# Interface mutations in a minibinder against a glutaredoxin domain-containing protein

The target is a glutaredoxin domain-containing protein from Candidatus Omnitrophica bacterium 4484_70.2.

Target sequence: MTNLKKDIYLKLMEEIILFSGEGCPACDEVKKHLKNPSRIKIVDVTKDEDYARLAFENDILAIPTVAIKTSDGIKKCELKFEGNTVKAKCGNKEIIL

Starting binder: MSANEFLRKMEEFREEKGPAFEKIYRRPARKVRKTMKNKKSKPSSALLDMLYKIFKREADAIQ

Predicted structure:
Amino acid sequence: MTNLKKDIYLKLMEEIILFSGEGCPACDEVKKHLKNPSRIKIVDVTKDEDYARLAFENDILAIPTVAIKTSDGIKKCELKFEGNTVKAKCGNKEIIL
Amino acid sequence: MSANEFLRKMEEFREEKGPAFEKIYRRPARKVRKTMKNKKSKPSSALLDMLYKIFKREADAIQ
């Protein structure tokens, strides 16, 4: 029972990834406005080759980029600045970051 | 580096290393060209610098 519930929960979980890097003023601006930074895995594609390759493999060639990782893969989101709030539109779903 | 410079470097690797490089790195060039056509975003120079480092190391490893 407990392992099955864990498996279902993990399958439904969404991991929010911010692809970021050094020398990126737009990246700094996104980070500055995060309301839920503990929910977001911030990675540095200018220093971490594995995440640079992961970004590339998922057609992410620009930073900053927010994506949602699930068991089904990685889906790129559209970043929106609305006042002091940064949102990610991932298909039909919007997430306050 | 710019997207055009990145593509030029990949073509140089293809010319130097032949089919082995083209098989491995044909996707990188296609992806960059596709992103250059996207008016909403451009490839980030810092990310292309890192990708070049990765792909150059892999090209240099081809015997």
């Amino acid at each position: 029972m407990t392992n099955l519930k864990k498996d279902i929960y993990l399958k439904l979980m969404e991991e929010i990834i911010l692809f970021s890097g050094e020398g990126c003023p737009a990246c700094d601006e996104v980070k500055k406005h995060l309301k839920n930074p503990s929910r977001i895995k911030i990675v540095d594609v200018t220093k971490d080759e594995d995440y640079a390759r992961l970004a590339f493999e998922n057609d992410i060639l620009a930073i900053p980029t927010v994506a949602i990782k699930t068991s089904d893969g990685i889906k790129k989101c559209e970043l929106k600045f609305e006042g002091n709030t940064v949102k990610a539109k991932c298909g039909n779903k919007e997430i306050i970051l | 580096m710019s997207a055009n410079e990145f593509l030029r470097k990949m073509e140089e690797f293809r010319e130097e290393k032949g089919p082995a490089f083209e098989k491995i790195y044909r996707r990188p060039a296609r992806k960059v060209r596709k992103t250059m056509k996207n008016k909403k975003s451009k490839p980030s120079s810092a990310l292309l610098d890192m990708l070049y480092k990765i792909f150059k190391r892999e090209a240099d490893a081809i015997q």

All structures and outcomes described here are computed predictions, and none has been measured in an experiment.

## Helix 3 and the target surface around A52 and R53

The first mutant carries I54R in binder helix 3, where the isoleucine rests against target E49 and R53. With I54R in place, the binder is predicted to bind far worse than the starting design, which remains the incumbent. The mutant cannot be placed reliably on the target, so its contacts are unknown. Arginine may forfeit the compact nonpolar packing of isoleucine while bringing a positive charge close to target R53.

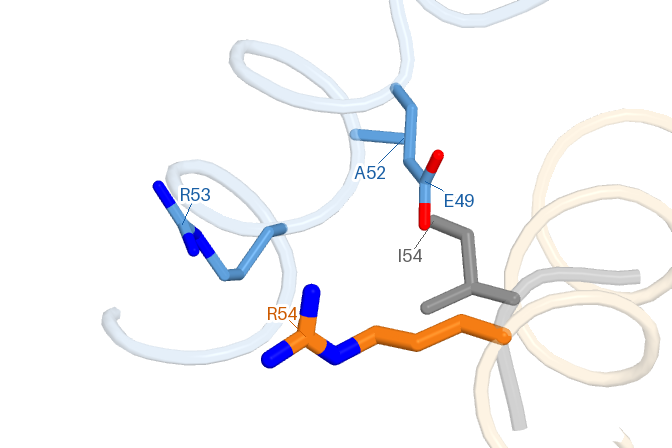
Binder mutation I54R beside target E49, A52 and R53, with the old side chain in gray, the new one in orange and target residues in blue. Throughout, dashed lines are the polar contacts of just the one model drawn; the description keeps to bonds found in a majority of the models.

L51E/I54Y replaces binder L51, which contacts target A52 and F56, together with the same isoleucine. With this pair, the models suggest, the binder may well bind less avidly. Binder E51 forms a salt bridge with target R53 and still meets F56 but not A52, while binder Y54 retains only R53. Elsewhere, binder K31 stops packing against target F56, binder V32 shifts from target L61 to F56, and binder S44 loses its hydrogen bond to target I63. The new salt bridge apparently fails to offset these disturbances, although neither mutation can be blamed alone.

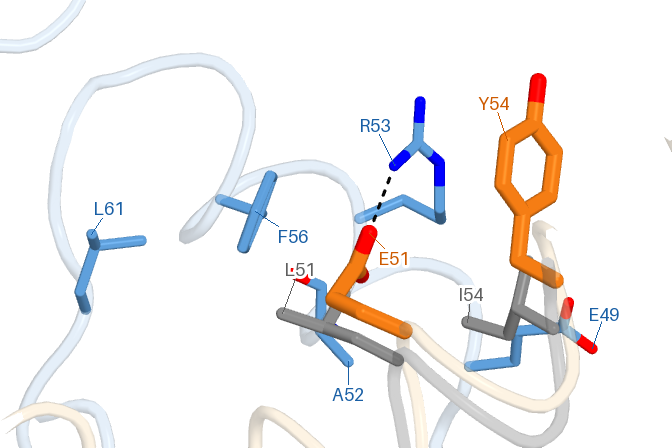
Binder mutations L51E/I54Y with target E49, A52, R53, F56 and L61.

L47A/L51Y changes two binder leucines: L47, which lies against target V45, A52 and L61, and L51, on target A52 and F56. This form of the binder is predicted to grip the target less tightly. Binder Y51 keeps both partners, adds target L61 and hydrogen-bonds to the backbone of target I60, whereas binder A47 only grazes target V45, T46 and L61. The space left by shortening residue 47 is a likely cost, but the two effects are not separated.

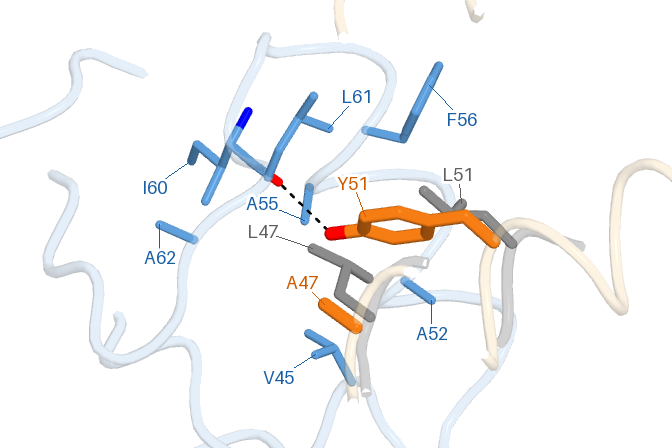
Binder mutations L47A/L51Y with target residues including V45, A52, F56, I60 and L61.

## The interface rim and the binder loop

R27E reverses a charge in binder helix 2, where the arginine makes only glancing contact with target F56 and E57. On the predictions, R27E probably leaves the binder binding more tightly, and this mutant becomes the incumbent. The glutamate merely brushes target F56, so direct contacts do not explain the gain. One possibility is that removing arginine eases repulsion within a strongly basic stretch of the binder.

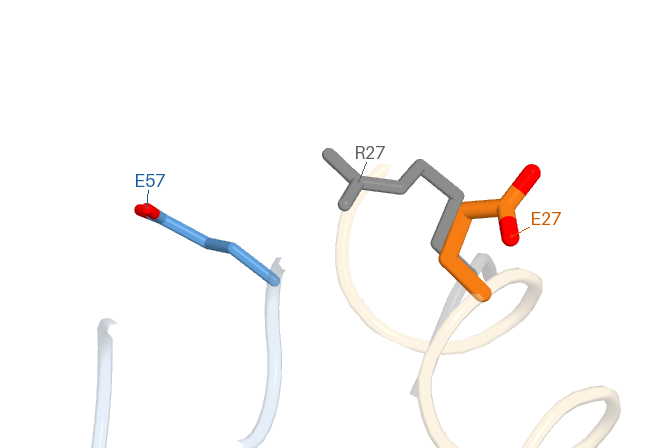
Binder mutation R27E near target E57.

K40R exchanges one basic residue for another in the binder loop, where the lysine forms a salt bridge with target E78. With K40R in place, predicted binding is about the same, and the incumbent keeps its lysine. Arginine makes only marginal contact with target E78, which suggests that this peripheral salt bridge contributes little.

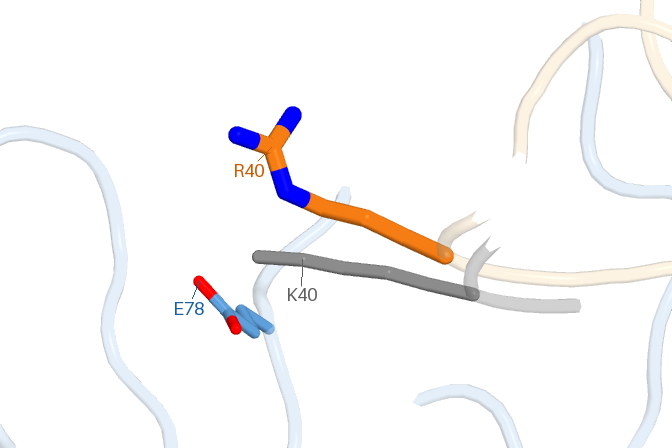
Binder mutation K40R near target E78.

R30E alters a helix 2 arginine that just reaches target D59. With R30E, the modelled binder may well bind much as before, and the mutation is not retained. Binder E30 has no stable partner on the target, although binder E27 now settles against target F56. Removing positive charge from this helix therefore does not seem to help at every position.

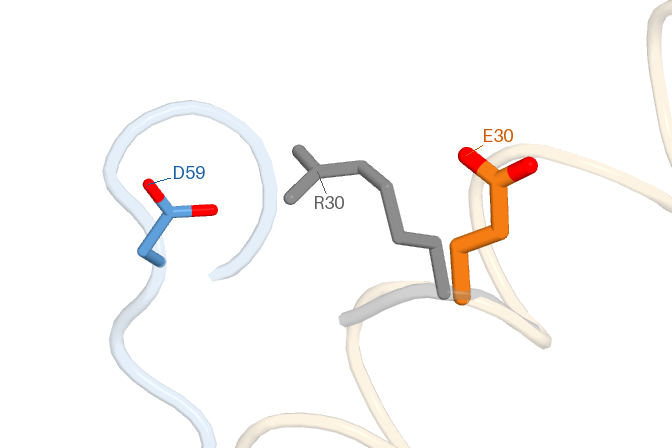
Binder mutation R30E near target D59.

E11R/K42P combines a change in binder helix 1, where E11 has no lasting target contact, with one in the loop, where K42 skims target L61 and A62. The double mutant is predicted to grip the target more tightly and becomes the incumbent, with R27E carried along. Binder R11 remains without a steady partner, P42 touches the same two residues lightly, and the salt bridge from binder K40 to target E78 disappears. These contacts do not account for the improvement. Proline might stiffen the loop in a useful shape, or arginine might alter charge interactions within the binder, but neither mutation is tested alone.

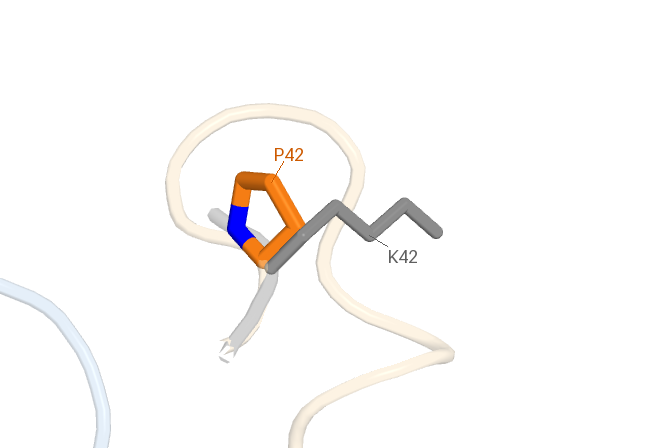
Binder mutation K42P, with no target residue near enough to be drawn.

S44W replaces a loop serine that lies against target A62, shares a backbone-to-backbone hydrogen bond with target L61 and also hydrogen-bonds to the backbone of target I63. S44W probably leaves the binder binding less tightly, according to the model. Tryptophan preserves the L61 bond and reaches target G21, C24, V45, T46 and I63, but gives up the I63 hydrogen bond and the A62 contact. Binder L47 gains target I63, while binder M50 loses target A52. A small hydroxyl group able to satisfy the target backbone appears more valuable here than a broad aromatic surface.

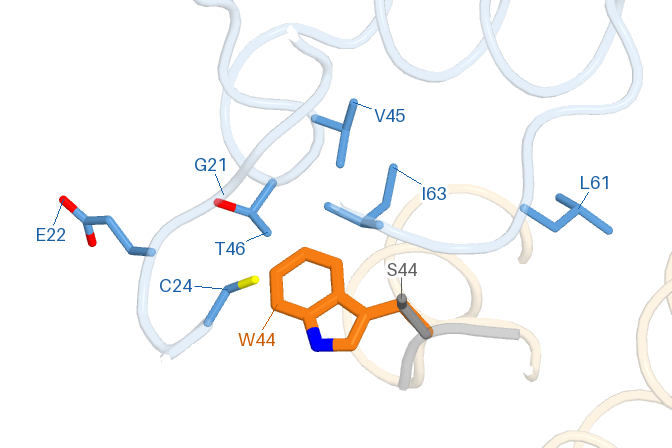
Binder mutation S44W with target residues including G21, C24, V45, T46, L61 and I63.

## The target segment from T46 to A52

E27K/M50F changes binder E27, at the edge of target F56, and binder M50, which lies along target T46, K47, E49 and A52. With both mutations in place, the binder is expected to bind far worse than the incumbent. Binder K27 gains a salt bridge with target E57, and F50 adds target V45 and D48 to the methionine's partners. However, three packing contacts are lost: binder K31 with target D59, binder L47 with target A52, and binder I54 with target R53. The rigid ring may displace its neighbors, though a cost from K27 cannot be excluded.

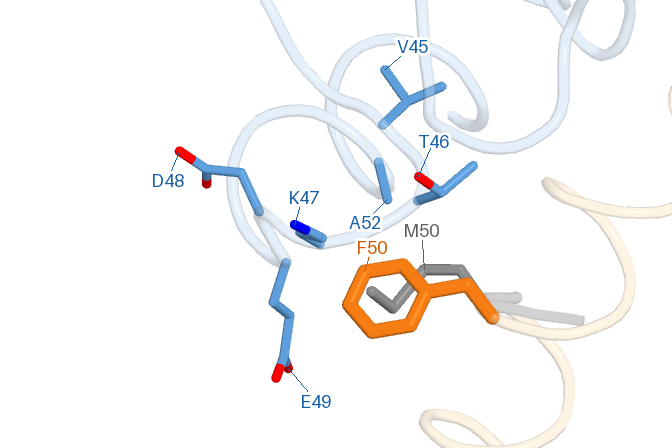
Binder mutation M50F with target V45, T46, K47, D48, E49 and A52.

P28W/M50Y replaces the same methionine and binder P28, a helix 2 residue that sits against target F56. With this pair, the binder may well bind far less avidly, as computed. Binder W28 still meets F56, and Y50 covers the same target residues as phenylalanine did, adding hydrogen bonds to the backbone of target K47 and E49. Binder K34 also gains a salt bridge with target D59. Yet the same packing by binder K31, L47 and I54 is lost. That recurrence suggests that a ring at position 50 unseats the wider interface, although W28 may contribute to the result.

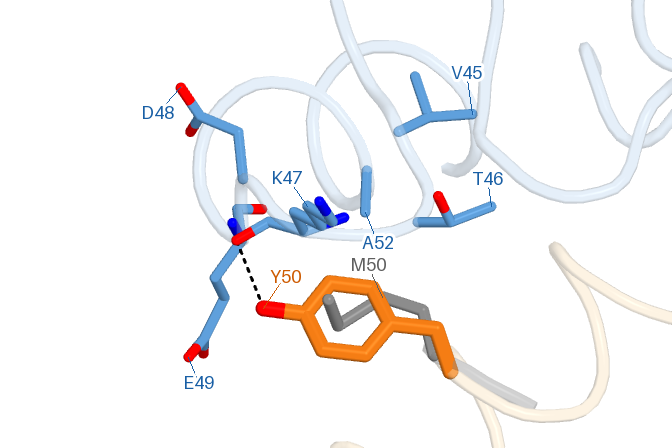
Binder mutation M50Y with target V45 through E49 and A52.

M50W changes only the methionine lying along target T46, K47, E49 and A52. The M50W form is predicted to grip the target far less tightly, and the incumbent keeps M50. No dependable bound arrangement emerges from which to read contacts. This single mutation isolates position 50 and supports the inference that the site suits a slender, flexible side chain better than an aromatic one.

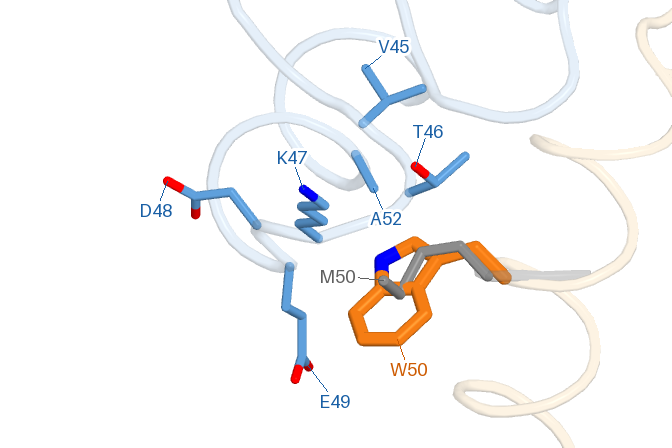
Binder mutation M50W with target V45 through E49 and A52.

## Around target F56

S41V/F55I alters binder S41, a loop residue in faint contact with target A62, and binder F55, which leans on target F56 from helix 3. In the predictions, the pair probably leaves the binder binding far less tightly. Binder V41 remains just as marginal, while I55 holds no steady target contact. Binder V32 also loses target L61, and binder L51 loses target A52. Loss of the contact between the two aromatic rings is the likelier cause, since isoleucine has less reach, but an effect of valine on the loop remains possible.

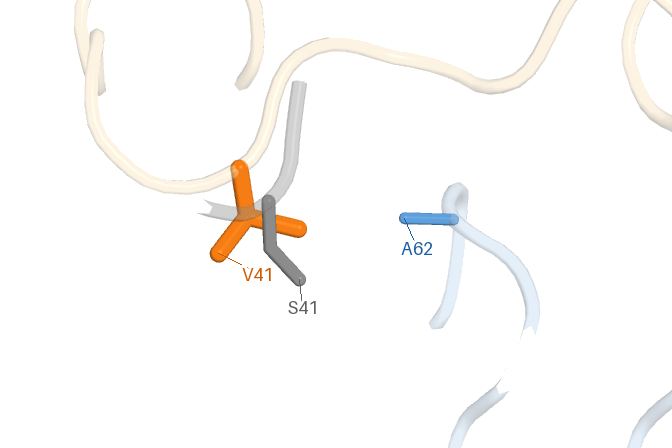
Binder mutation S41V near target A62.

E27V puts a small nonpolar residue where binder E27 lightly touches target F56. With E27V in place, the binder is predicted to bind about as well, and the incumbent retains glutamate. Valine makes fuller contact with F56 without an evident benefit. The earlier gain from R27E may thus owe more to removing arginine than to adding a negative charge.

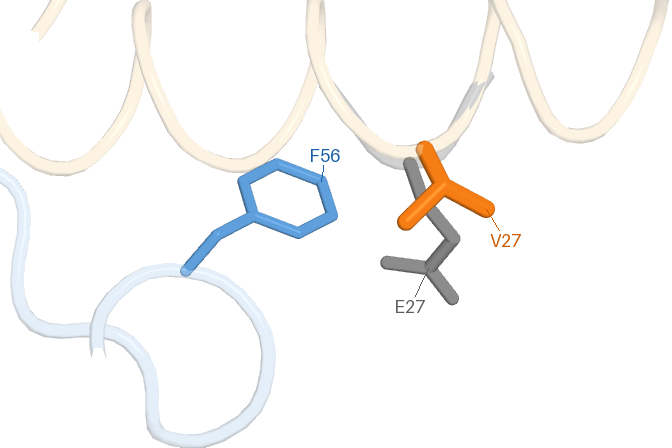
Binder mutation E27V beside target F56.

P28A replaces the helix 2 proline that rests on target F56. With P28A, the modelled binder may well bind more avidly, and this mutant becomes the incumbent. Alanine keeps the F56 contact, and no new interaction appears to explain the gain. Unlike proline, it has a backbone NH available for hydrogen bonding and strongly favors helices, so it may steady helix 2 while remaining small enough to fit.

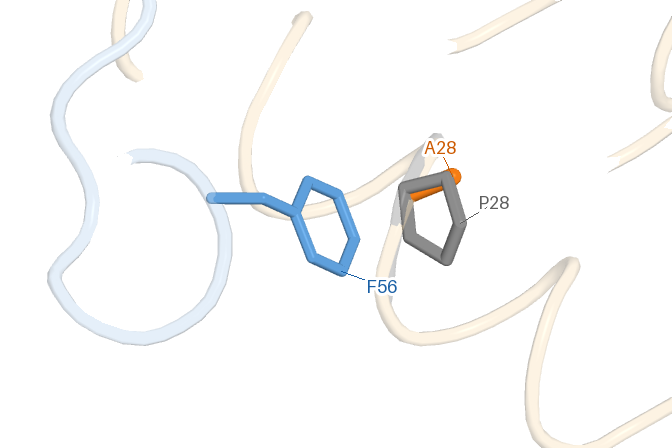
Binder mutation P28A beside target F56.

## The target patch of V45, A52 and L61

L47I substitutes an isomer for the binder leucine that contacts target V45, A52 and L61. The L47I form is expected to grip the target less tightly than the incumbent. The binder adopts a different pose, in which its I47 lies against target K47 in place of those three residues. Because size and hydrophobicity hardly change, shape is the likely cause: isoleucine branches closer to the backbone and may not fit the same patch.

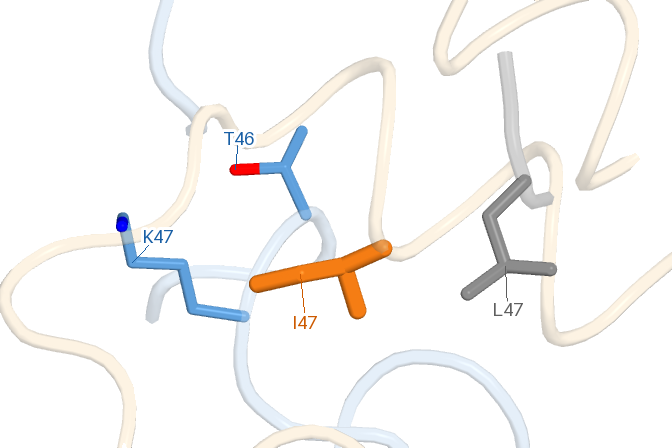
Binder mutation L47I with target T46 and K47, the previous binder superimposed on the new pose.

E27R/L47N restores the starting arginine at binder position 27, on the fringe of target F56, and replaces the leucine on target V45, A52 and L61 with a polar residue. By prediction, the pair probably leaves the binder binding less tightly, and the incumbent stands. The pose again differs: binder R27 has no persistent target contact, and N47 hydrogen-bonds to the backbone of target T46. Both mutations may contribute, since arginine was less favorable than glutamate earlier and asparagine is a poor match for a nonpolar patch.

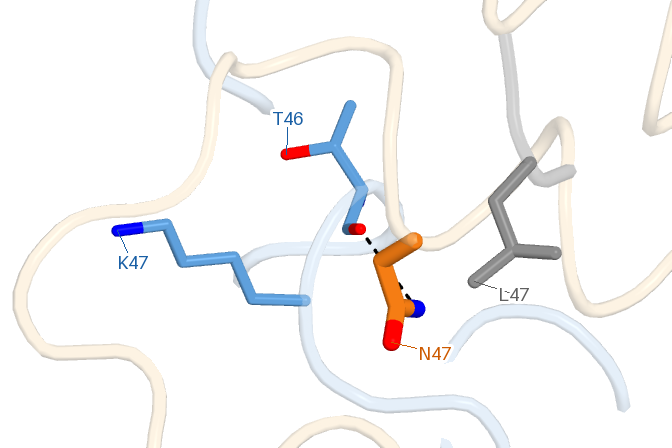
Binder mutation L47N with target T46 and K47, the previous binder superimposed on the new pose.

## The whole interface

The best design is E11R/R27E/P28A/K42P. It is predicted to bind far better than the starting design, and its interface is modelled with confidence.

Final binder: MSANEFLRKMREFREEKGPAFEKIYREAARKVRKTMKNKKSPPSSALLDMLYKIFKREADAIQ

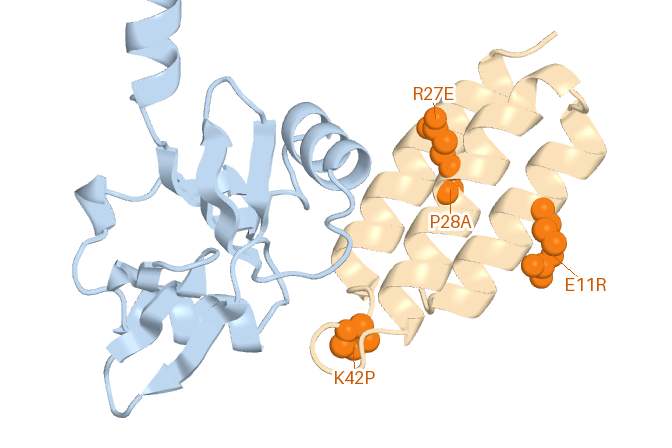
The final complex, with the target in pale blue, the binder in pale orange and side chains that differ from the start as orange spheres.

The predictions favor a binder that preserves a closely fitted nonpolar core. On helix 3, this means leucine at 47 for target V45, A52 and L61, flexible methionine at 50 along target T46, K47, E49 and A52, and leucine at 51 for target A52 and F56. Isoleucine at 54 packs against target E49 and R53, and phenylalanine at 55 meets target F56. The evidence for positions 51 and 55 comes only from double mutants.

Around this core, the models favor a small, helix-forming residue at binder position 28 against target F56, and serine at 44 to bond with the target backbone at L61 and I63. Binder V32 and T35 cover target L61, while binder K31, R57 and E58 form salt bridges with target D59, E49 and R53, respectively, although none of these five positions is varied. At binder position 27, glutamate is preferred to arginine and valine serves about as well, while R11 and P42 are supported only as a pair.

The predictions argue against aromatic rings at binder position 50, tryptophan at 44, arginine at 54, and shorter, polar or differently branched residues at 47. They favor modest changes at the rim and in the binder's own framework over added contacts that disturb the existing packing.